# Nanobody design against a Neisseriaceae 6-O-methylguanine DNA methyltransferase

The target is the 6-O-methylguanine DNA methyltransferase, DNA binding domain protein, from Neisseriaceae.

Target sequence: MHPKNHHLAYEILSAVSEIPFGKVATYGQIARLIGRDKNARLVGSVLRHAADYGNYPCHRVVNAAGRLVPGWAAQADLLRDEGVELKDETHICLKRYQWDC

Starting nanobody, numbered sequentially along the chain: QVQLVESGGGMVQPGGSLRLSCAASGFTVRNYEMSWVRRAPGKGPEWVSDIADGSGIIWYADSVKGRFTISRDNAKNTLYLQMNSLKPEDTALYYCARDNDYGYGDYDHWGQGTQVTVSS

Predicted starting complex, target first:
């Protein structure tokens, strides 16, 4: 049986690749963009394993509060390199940086 | 009340096989990302495998690919780990865990663990 969800993983990662330099998206936003409104958890799961599929700008995805991934120290530096200012050590301001799509 | 109970561990020779079970209660396993994590003596936790909610996408650590198989039985609300071609370095306490943070390693519930010992 072909696991249909490899196609879904690539759909998610394709949407992540569309996030502009210097912008962020939430897990829920990515889920909605691919027509999978209730699959924000799946988006997080795919992003955790994105290296199995290729090189993707996963650092541009944050949670609904603007929180960065716990334990991923490099994420903040990657966002700062794109001109994204952190609100505190673990959050960005979604109002300012969220991708308007 | 959420509970996870692992079983199926034991002592086995190198090259042997074991199947671990994780019986879940208080929630539906299919609705969560479920993980196997192991802790070898004197070491920190090492992620082994994930199975995603609903979709069933599966991931493995490089160290276990081709040897271990994660699965779930939704009718029994149970997660499994089939371990083949076991090596001494697989010796560890094995936990199942429920991931509540979109796959980024924030496990909100753990079992007590089941010991796997691979020794000649």
């Amino acid at each position: 049986m072909h696991p249909k969800n490899h196609h879904l993983a690539y759909e998610i990662l394709s949407a992540v690749s569309e996030i502009p330099f210097g912008k962020v998206a939430t897990y829920g936003q990515i889920a909605r963009l691919i027509g999978r409104d209730k699959n924000a958890r799946l988006v997080g799961s795919v992003l955790r394993h994105a290296a199995d599929y290729g090189n993707y700008p996963c650092h541009r995805v944050v949670n609904a509060a603007g929180r960065l991934v716990p334990g991923w120290a490099a994420q903040a530096d990657l966002l700062r390199d794109e001109g994204v200012e952190l609100k505190d050590e673990t959050h960005i301001c979604l109002k300012r940086y969220q991708w308007d799509c | 009340q959420v509970q996870l109970v692992e079983s199926g561990g034991g002592m086995v020779q190198p090259g042997g096989s074991l199947r671990l079970s994780c019986a879940a209660s208080g929630f539906t396993v299919r609705n969560y990302e479920m993980s196997w994590v192991r802790r070898a003596p004197g070491k920190g936790p090492e992620w082994v495998s994930d199975i995603a909610d609903g979709s069933g996408i599966i991931w493995y650590a490089d160290s276990v690919k081709g040897r271990f198989t994660i699965s779930r039985d939704n009718a029994k609300n149970t997660l499994y780990l089939q371990m083949n071609s076991l090596k001494p370095e697989d010796t560890a306490l094995y936990y199942c865990a429920r991931d509540n943070d979109y796959g980024y390693g924030d496990y909100d519930h753990w079992g007590q663990g089941t010991q796997v010992t691979v020794s000649s």

All structures and binding effects described here are predicted by computation, and none has been measured.

## W to N at position 59

Replacing the binder's W59 with asparagine reduces predicted binding. In the starting design, this CDR2 tryptophan lies against target S45, V46 and H49 and hydrogen bonds to target Y53. With asparagine, the nanobody cannot be placed reliably. A small amide can still form hydrogen bonds, but probably cannot cover this helical surface as the indole ring does.

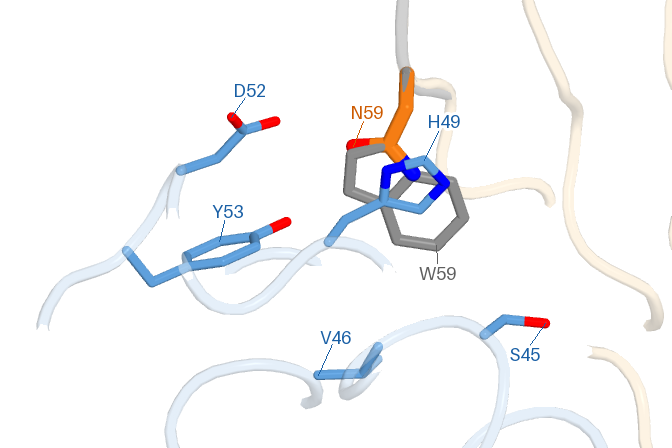
W to N at position 59, overlaid on the earlier pose, with the old side chain gray, the new one orange and target residues including S45, V46, H49 and Y53 blue. Throughout, dashed lines are the polar contacts of just the one model drawn; the text counts only contacts that most of the models share.

## I to W at position 57

Tryptophan at binder position 57 scores below the starting design. The original CDR2 isoleucine rests against target N5, whereas the new design has no dependable pose. The large, rigid ring may be too bulky here.

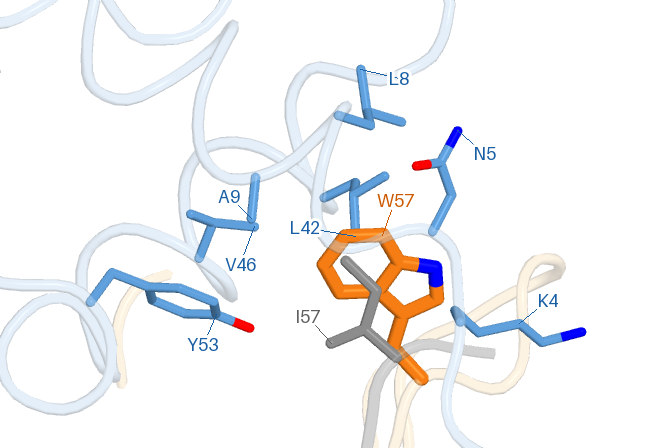
I to W at position 57, near target N5, A9, L42 and V46.

## Y to W at position 32, D to E at position 101, Y to H at position 102

With these replacements, predicted binding is essentially unchanged, and the starting design remains the current lead. Binder W32 only grazes target R41, against which Y32 sits. The acid at binder position 101 switches its salt bridge from target R67 to R41. Binder H102 trades the tyrosine's contacts with target Y27, A40 and R41 for faint ones with N63 and R67, while binder E33 settles against target S45. The gains and losses may cancel.

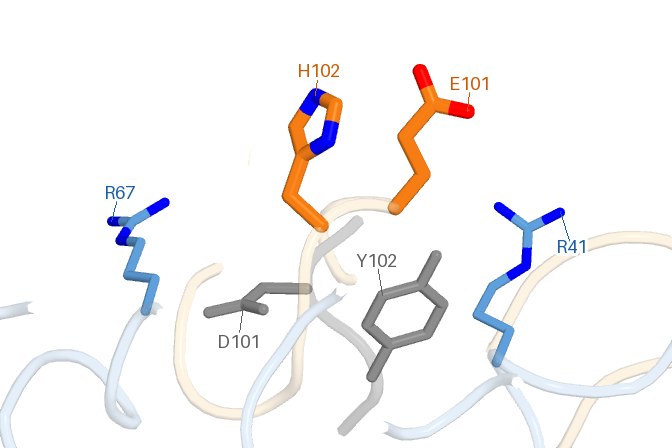
Y to H at position 102 and D to E at position 101, with target R41 and R67 and the old binder overlaid on the new pose.

## Y to R at position 102

Arginine at binder position 102 comes out about level with the current lead in the prediction. It gives up the tyrosine's packing and merely brushes target N63. Binder D101 loses its salt bridge to target R67 and leans on target R41 instead. The aromatic ring at this CDR3 position therefore seems dispensable.

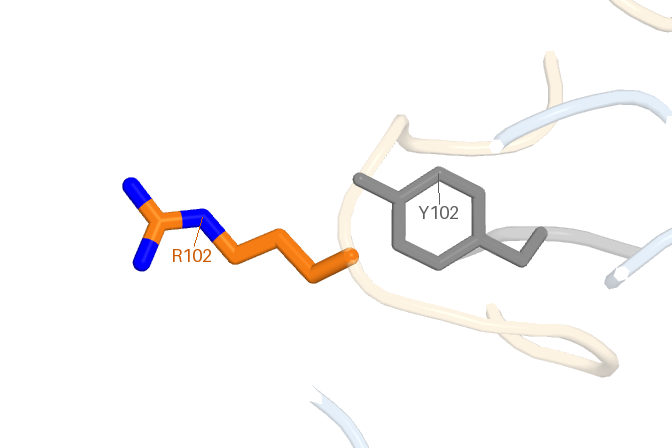
Y to R at position 102, with the old binder overlaid on the new pose and no target residue close enough to draw.

## T to A at position 28, I to T at position 57, I to T at position 58

The predicted effect of this combination is negative. Of the original binder residues, only I57 holds a steady contact, with target N5, and the new design's placement is uncertain. Losing hydrophobic surface at position 57 is a plausible cause, though the other replacements could affect loop shape.

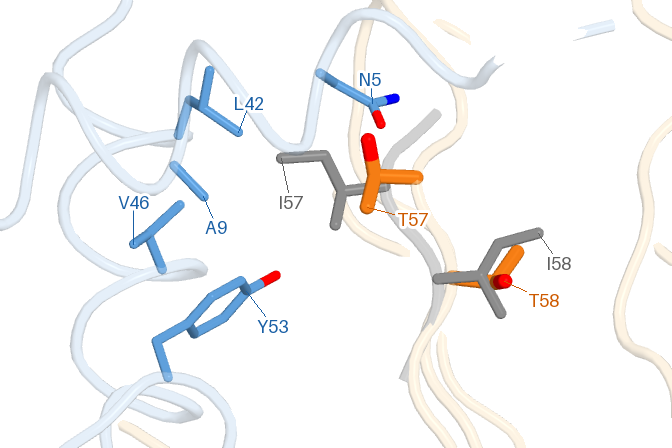
I to T at positions 57 and 58, overlaid on the earlier pose near target N5, A9, L42 and V46.

## S to L at position 55

Leucine at binder position 55 leaves predicted binding about the same. The serine sits against target L42, while the leucine just reaches target N5. The salt bridge from binder D101 to target R67 and the hydrogen bond from binder Y107 to target R48 both disappear. The contacts do not explain why these losses cost so little.

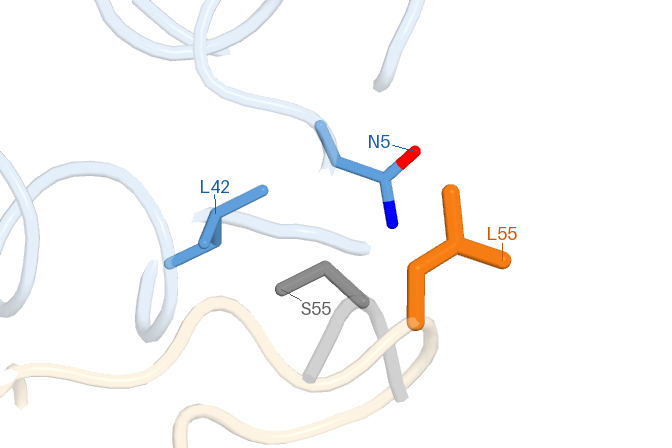
S to L at position 55, beside target N5 and L42.

## I to V at position 57

Shortening binder I57 to valine is predicted to diminish binding. The isoleucine touches target N5, but the valine design yields no trustworthy pose to compare. Since tryptophan also falls behind, the position appears sensitive to size and shape as well as hydrophobicity.

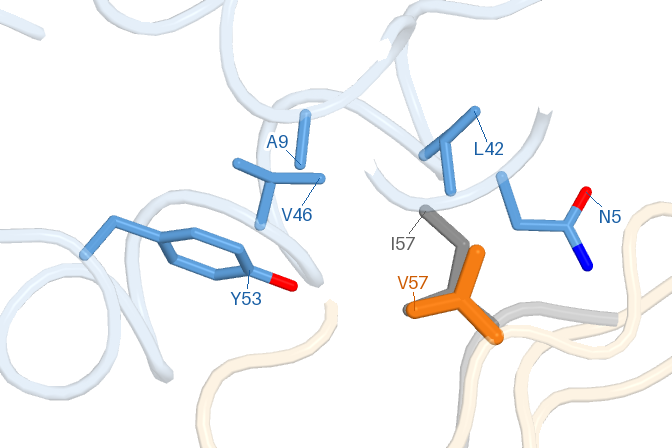
I to V at position 57, near target N5, A9, L42 and V46.

## I to L at position 57, N to S at position 100, Y to E at position 102

Predicted binding is improved, and this design becomes the current lead, carrying all three replacements forward. Where I57 rests on target N5, binder L57 lightly touches target N5, H6, A9, L42 and V46. Binder S100 drops the asparagine's marginal contact with target R41.

Binder E102 leaves the tyrosine's site, forming a salt bridge with target R67 and a backbone hydrogen bond to target N63. Binder D101 moves its salt bridge from target R67 to R41, and binder E33 gains packing against target S45. Giving each of these arginines its own acidic partner may explain the gain, but no replacement is tested alone.

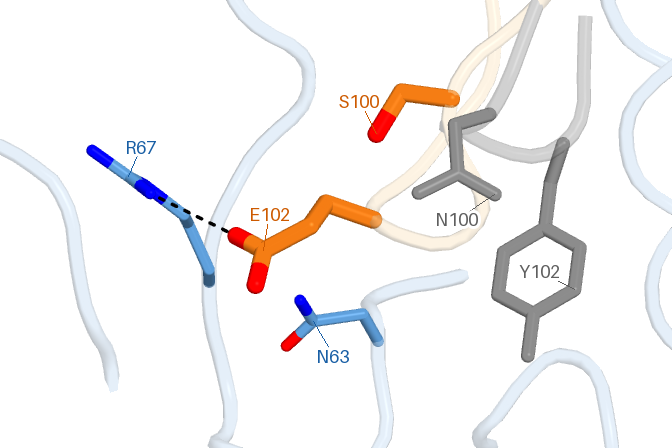
Y to E at position 102 and N to S at position 100, with target N63 and R67 and the old binder overlaid on the new pose.

## E to W at position 33, D to Y at position 50, Y to I at position 104

This design scores far below the current lead. In the lead, binder E33 and D50 both form salt bridges with target R48 and hydrogen bond to target S45 and H49, respectively. Binder Y104 nestles among target Y27, G44, L47, R48 and V69. No reliable pose survives the replacements, perhaps because they remove both acids and an aromatic ring from around the same arginine.

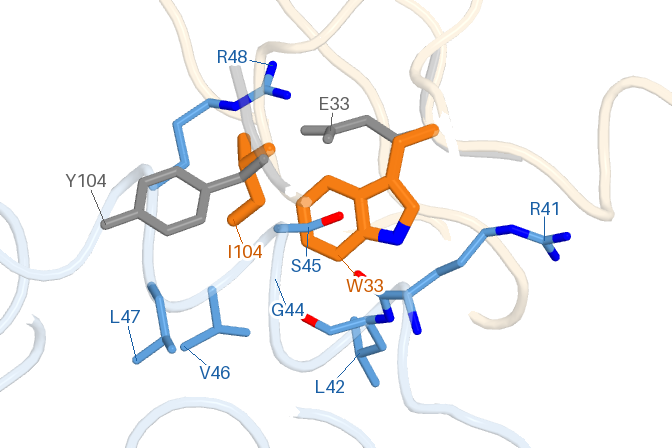
Y to I at position 104 and E to W at position 33, overlaid on the earlier pose near target G44, S45, L47 and R48.

## Y to H at position 32, S to G at position 35, W to S at position 59

Together, these replacements sharply reduce predicted binding. In the current lead, binder Y32 lies against target R41, binder S35 skims target R48, and binder W59 covers target S45, V46 and H49. The new arrangement is unresolved. Losing the tryptophan is the likeliest cause, given the asparagine result, although the other changes may contribute.

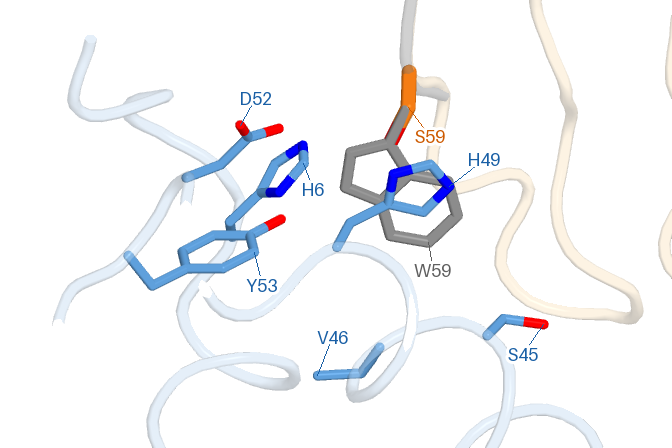
W to S at position 59, overlaid on the earlier pose near target S45, V46, H49 and Y53.

## Y to Q at position 32, D to T at position 50, Y to S at position 104

The design comes out far behind in the prediction and has no convincing pose. It removes the binder's ring beside target R41, an acid paired with target R48, and the ring that reaches target L47 and V69. Smaller neutral side chains probably replace neither the packing nor the charge pairing.

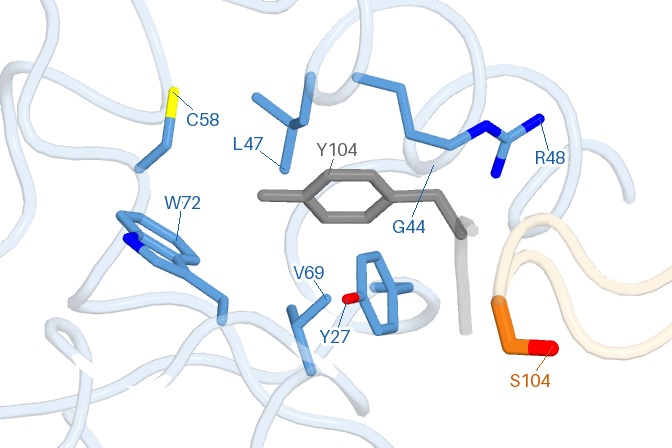
Y to S at position 104, among target Y27, G44, L47, R48 and V69.

## D to T at position 101, G to F at position 103, G to A at position 105

The predicted effect is roughly neutral, so these replacements are not kept. Binder F103 lies against target N63, R67 and P70, whereas the glycine only skims target Y27. However, binder T101 touches target R41 without the aspartate's salt bridge, and binder Y104 loses contact with target Y27. Binder position 105 exchanges a slight contact with target R48 for one with P70. The added packing may simply offset the losses.

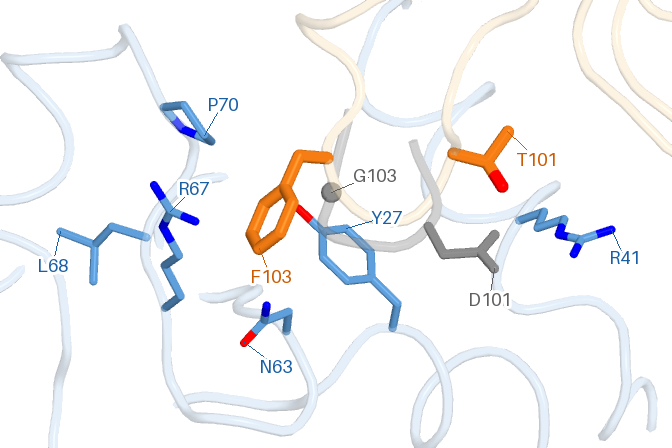
G to F at position 103 and D to T at position 101, with target Y27, R41, N63, R67 and P70.

## L to K at position 57, D to Y at position 101, Y to D at position 104

Predicted binding is greatly reduced by this set. Binder position 101 loses the charge that pairs with target R41. Meanwhile, charges replace binder L57, near target L42 and V46, and binder Y104, against target L47 and V69. Burying charges beside such nonpolar residues is usually costly, but without a credible pose this remains an inference.

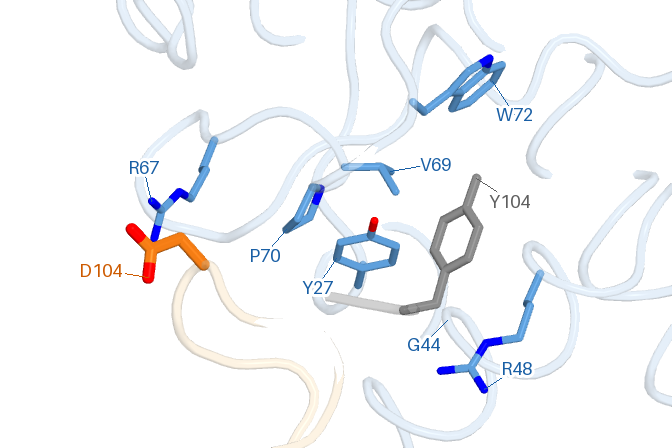
Y to D at position 104, overlaid on the earlier pose near target Y27, R48, R67 and V69.

## N to D at position 31, E to L at position 33, A to S at position 52

This combination is predicted to boost binding, and all three replacements join the current lead. Binder D31 keeps the backbone hydrogen bond to target R41 and adds negative charge nearby. Binder L33 still lies against target S45, but loses the glutamate's hydrogen bond to it and the salt bridge to target R48. Binder S52, like the alanine, makes only glancing contact with target L42 and S45.

The contacts alone do not explain the gain. Leucine may be easier to bury than glutamate, or the new aspartate may attract target R41.

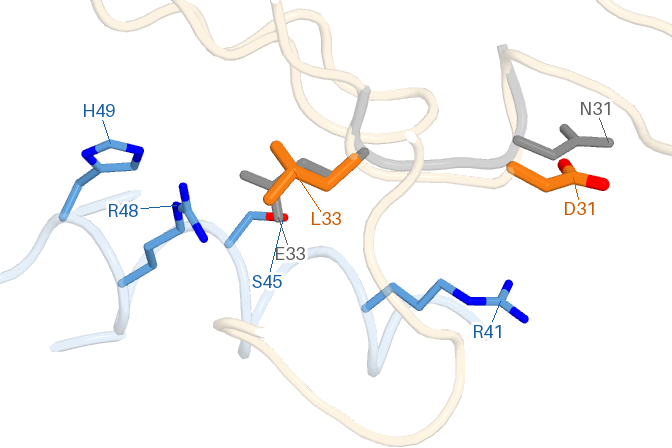
E to L at position 33 and N to D at position 31, with target R41, S45, R48 and H49.

## S to R at position 52, L to E at position 57, Y to F at position 104

The predicted effect is strongly negative, and the binding geometry is uncertain. Arginine may crowd the space beside target L42 and S45, while glutamate puts a charge where binder L57 now rests on target N5 and L42. Phenylalanine keeps the ring of binder Y104 and removes only its hydroxyl, whose importance cannot be judged from this combination.

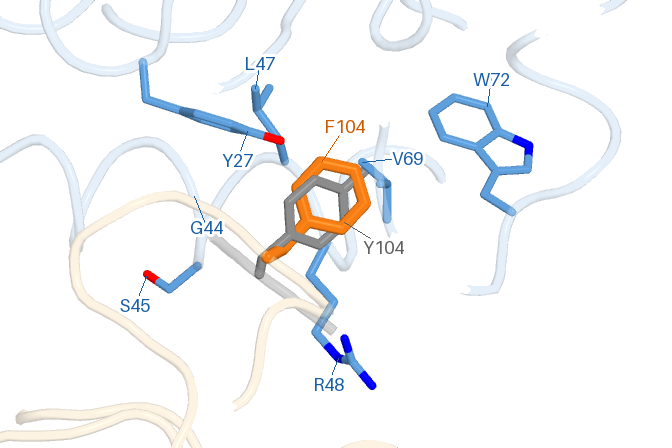
Y to F at position 104, among target Y27, G44, L47, R48 and V69.

## Y to T at position 32, S to G at position 55, I to M at position 58

With these replacements, the design scores below the current lead. None of the new residues holds a steady contact. The binder thus loses packing against target R41 at position 32 and target L42 at position 55, along with faint contacts from position 58 to target M1 and H2. A salt bridge appears between binder D99 and target R48, but apparently does not compensate.

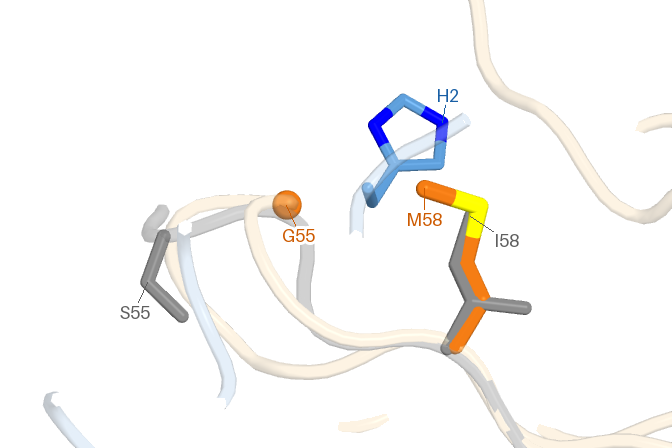
S to G at position 55 and I to M at position 58, with target H2 and the old binder overlaid on the new pose.

## W to N at position 59, D to V at position 106, Y to W at position 107

This design falls far behind in the prediction, with no well-defined pose. It again removes the binder tryptophan covering target S45, V46 and H49, a change already unfavorable alone. It also deletes the hydroxyl of binder Y107, a residue that hydrogen bonds to target R48, and replaces binder D106, which just brushes target P70. Either could add to the loss.

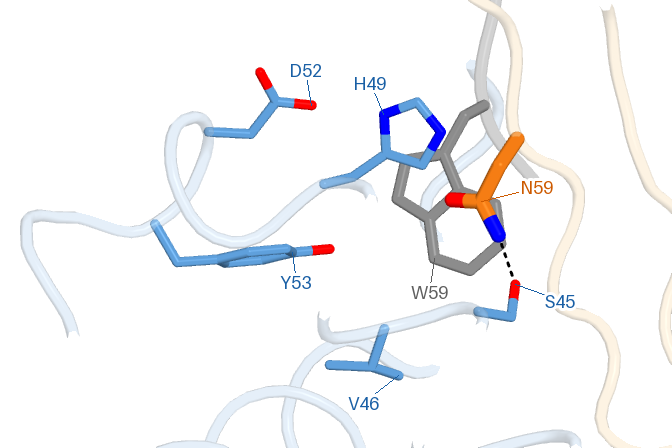
W to N at position 59, beside target S45, V46, H49 and Y53.

## Y to D at position 104

On its own, aspartate at binder position 104 diminishes predicted binding. It still touches target Y27 and gains a salt bridge with target R67, but abandons the tyrosine's contacts with target G44, L47, R48 and V69. Binder D53 also loses its packing against target L42. Broad contact from a ring seems to be worth more here than another charge pair.

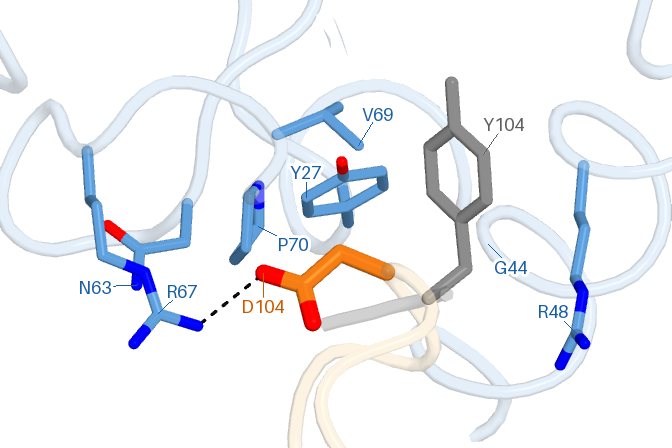
Y to D at position 104, with target Y27, G44, R48, R67 and V69.

## S to P at position 55

Proline at binder position 55 comes out ahead in the prediction and is kept. Like serine, it sits against target L42, and binder D101 gains a backbone hydrogen bond to target R41. The compact ring may steady the CDR2 turn while offering a nonpolar surface. Hydrophobicity alone seems insufficient, since leucine here brings no gain in the starting design.

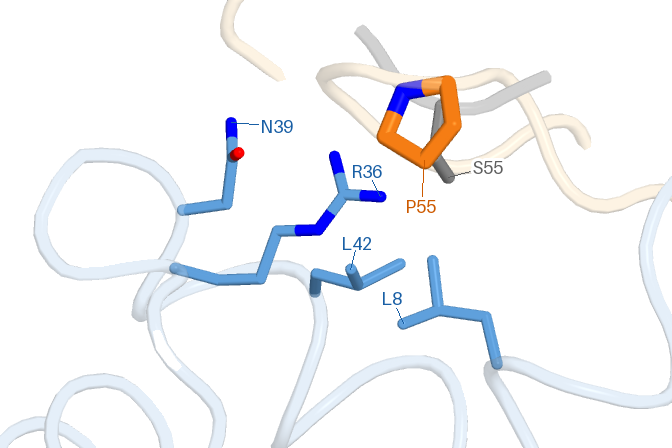
S to P at position 55, near target L8, R36, N39 and L42.

## The final design

The design carrying P55 is the best overall, and its predicted binding is greatly improved over the start. It differs from the starting nanobody at D31, L33, S52, P55, L57, S100 and E102.

Final sequence: QVQLVESGGGMVQPGGSLRLSCAASGFTVRDYLMSWVRRAPGKGPEWVSDISDGPGLIWYADSVKGRFTISRDNAKNTLYLQMNSLKPEDTALYYCARDSDEGYGDYDHWGQGTQVTVSS

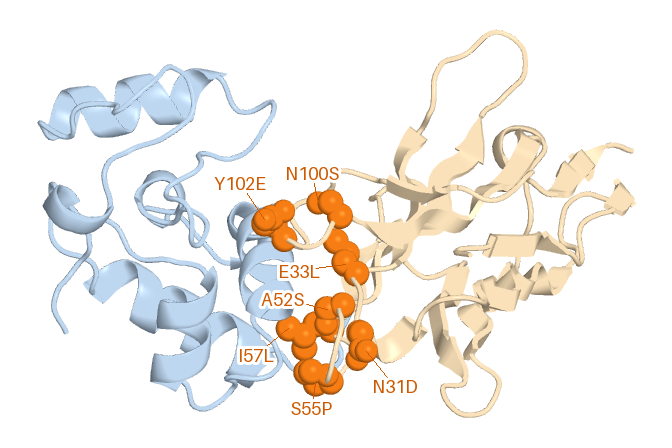
The whole final complex, with the target pale blue, the binder pale orange and side chains that differ from the start as orange spheres.

## What this target wants from a binder

The predictions favor large aromatic side chains against the target's helical surface from G44 to H49. Binder W59 covers target S45, V46 and H49 and hydrogen bonds to Y53, with the binder's framework W47 also against target H49. Binder Y104 lies among target G44, L47, R48, V69 and W72. Every design that replaces binder W59 or Y104 falls behind.

They also favor acidic partners for the target's arginines. Binder D50 pairs with target R48, supported by a hydrogen bond from binder Y107. Binder E102 pairs with target R67, and binder D101 with target R41, which binder D31, Y32 and D53 also contact. Not every salt bridge is needed, as leucine at binder position 33 shows.

Beside target L42, the preferred design has proline at binder position 55, leucine at 57 and a small residue at 52, although only proline's benefit is isolated. The predictions argue against valine or tryptophan at binder position 57 and against small polar residues at 59 or 104. On the weaker evidence of combined replacements, they also discourage putting a charge at binder position 57 or removing the acid at 50.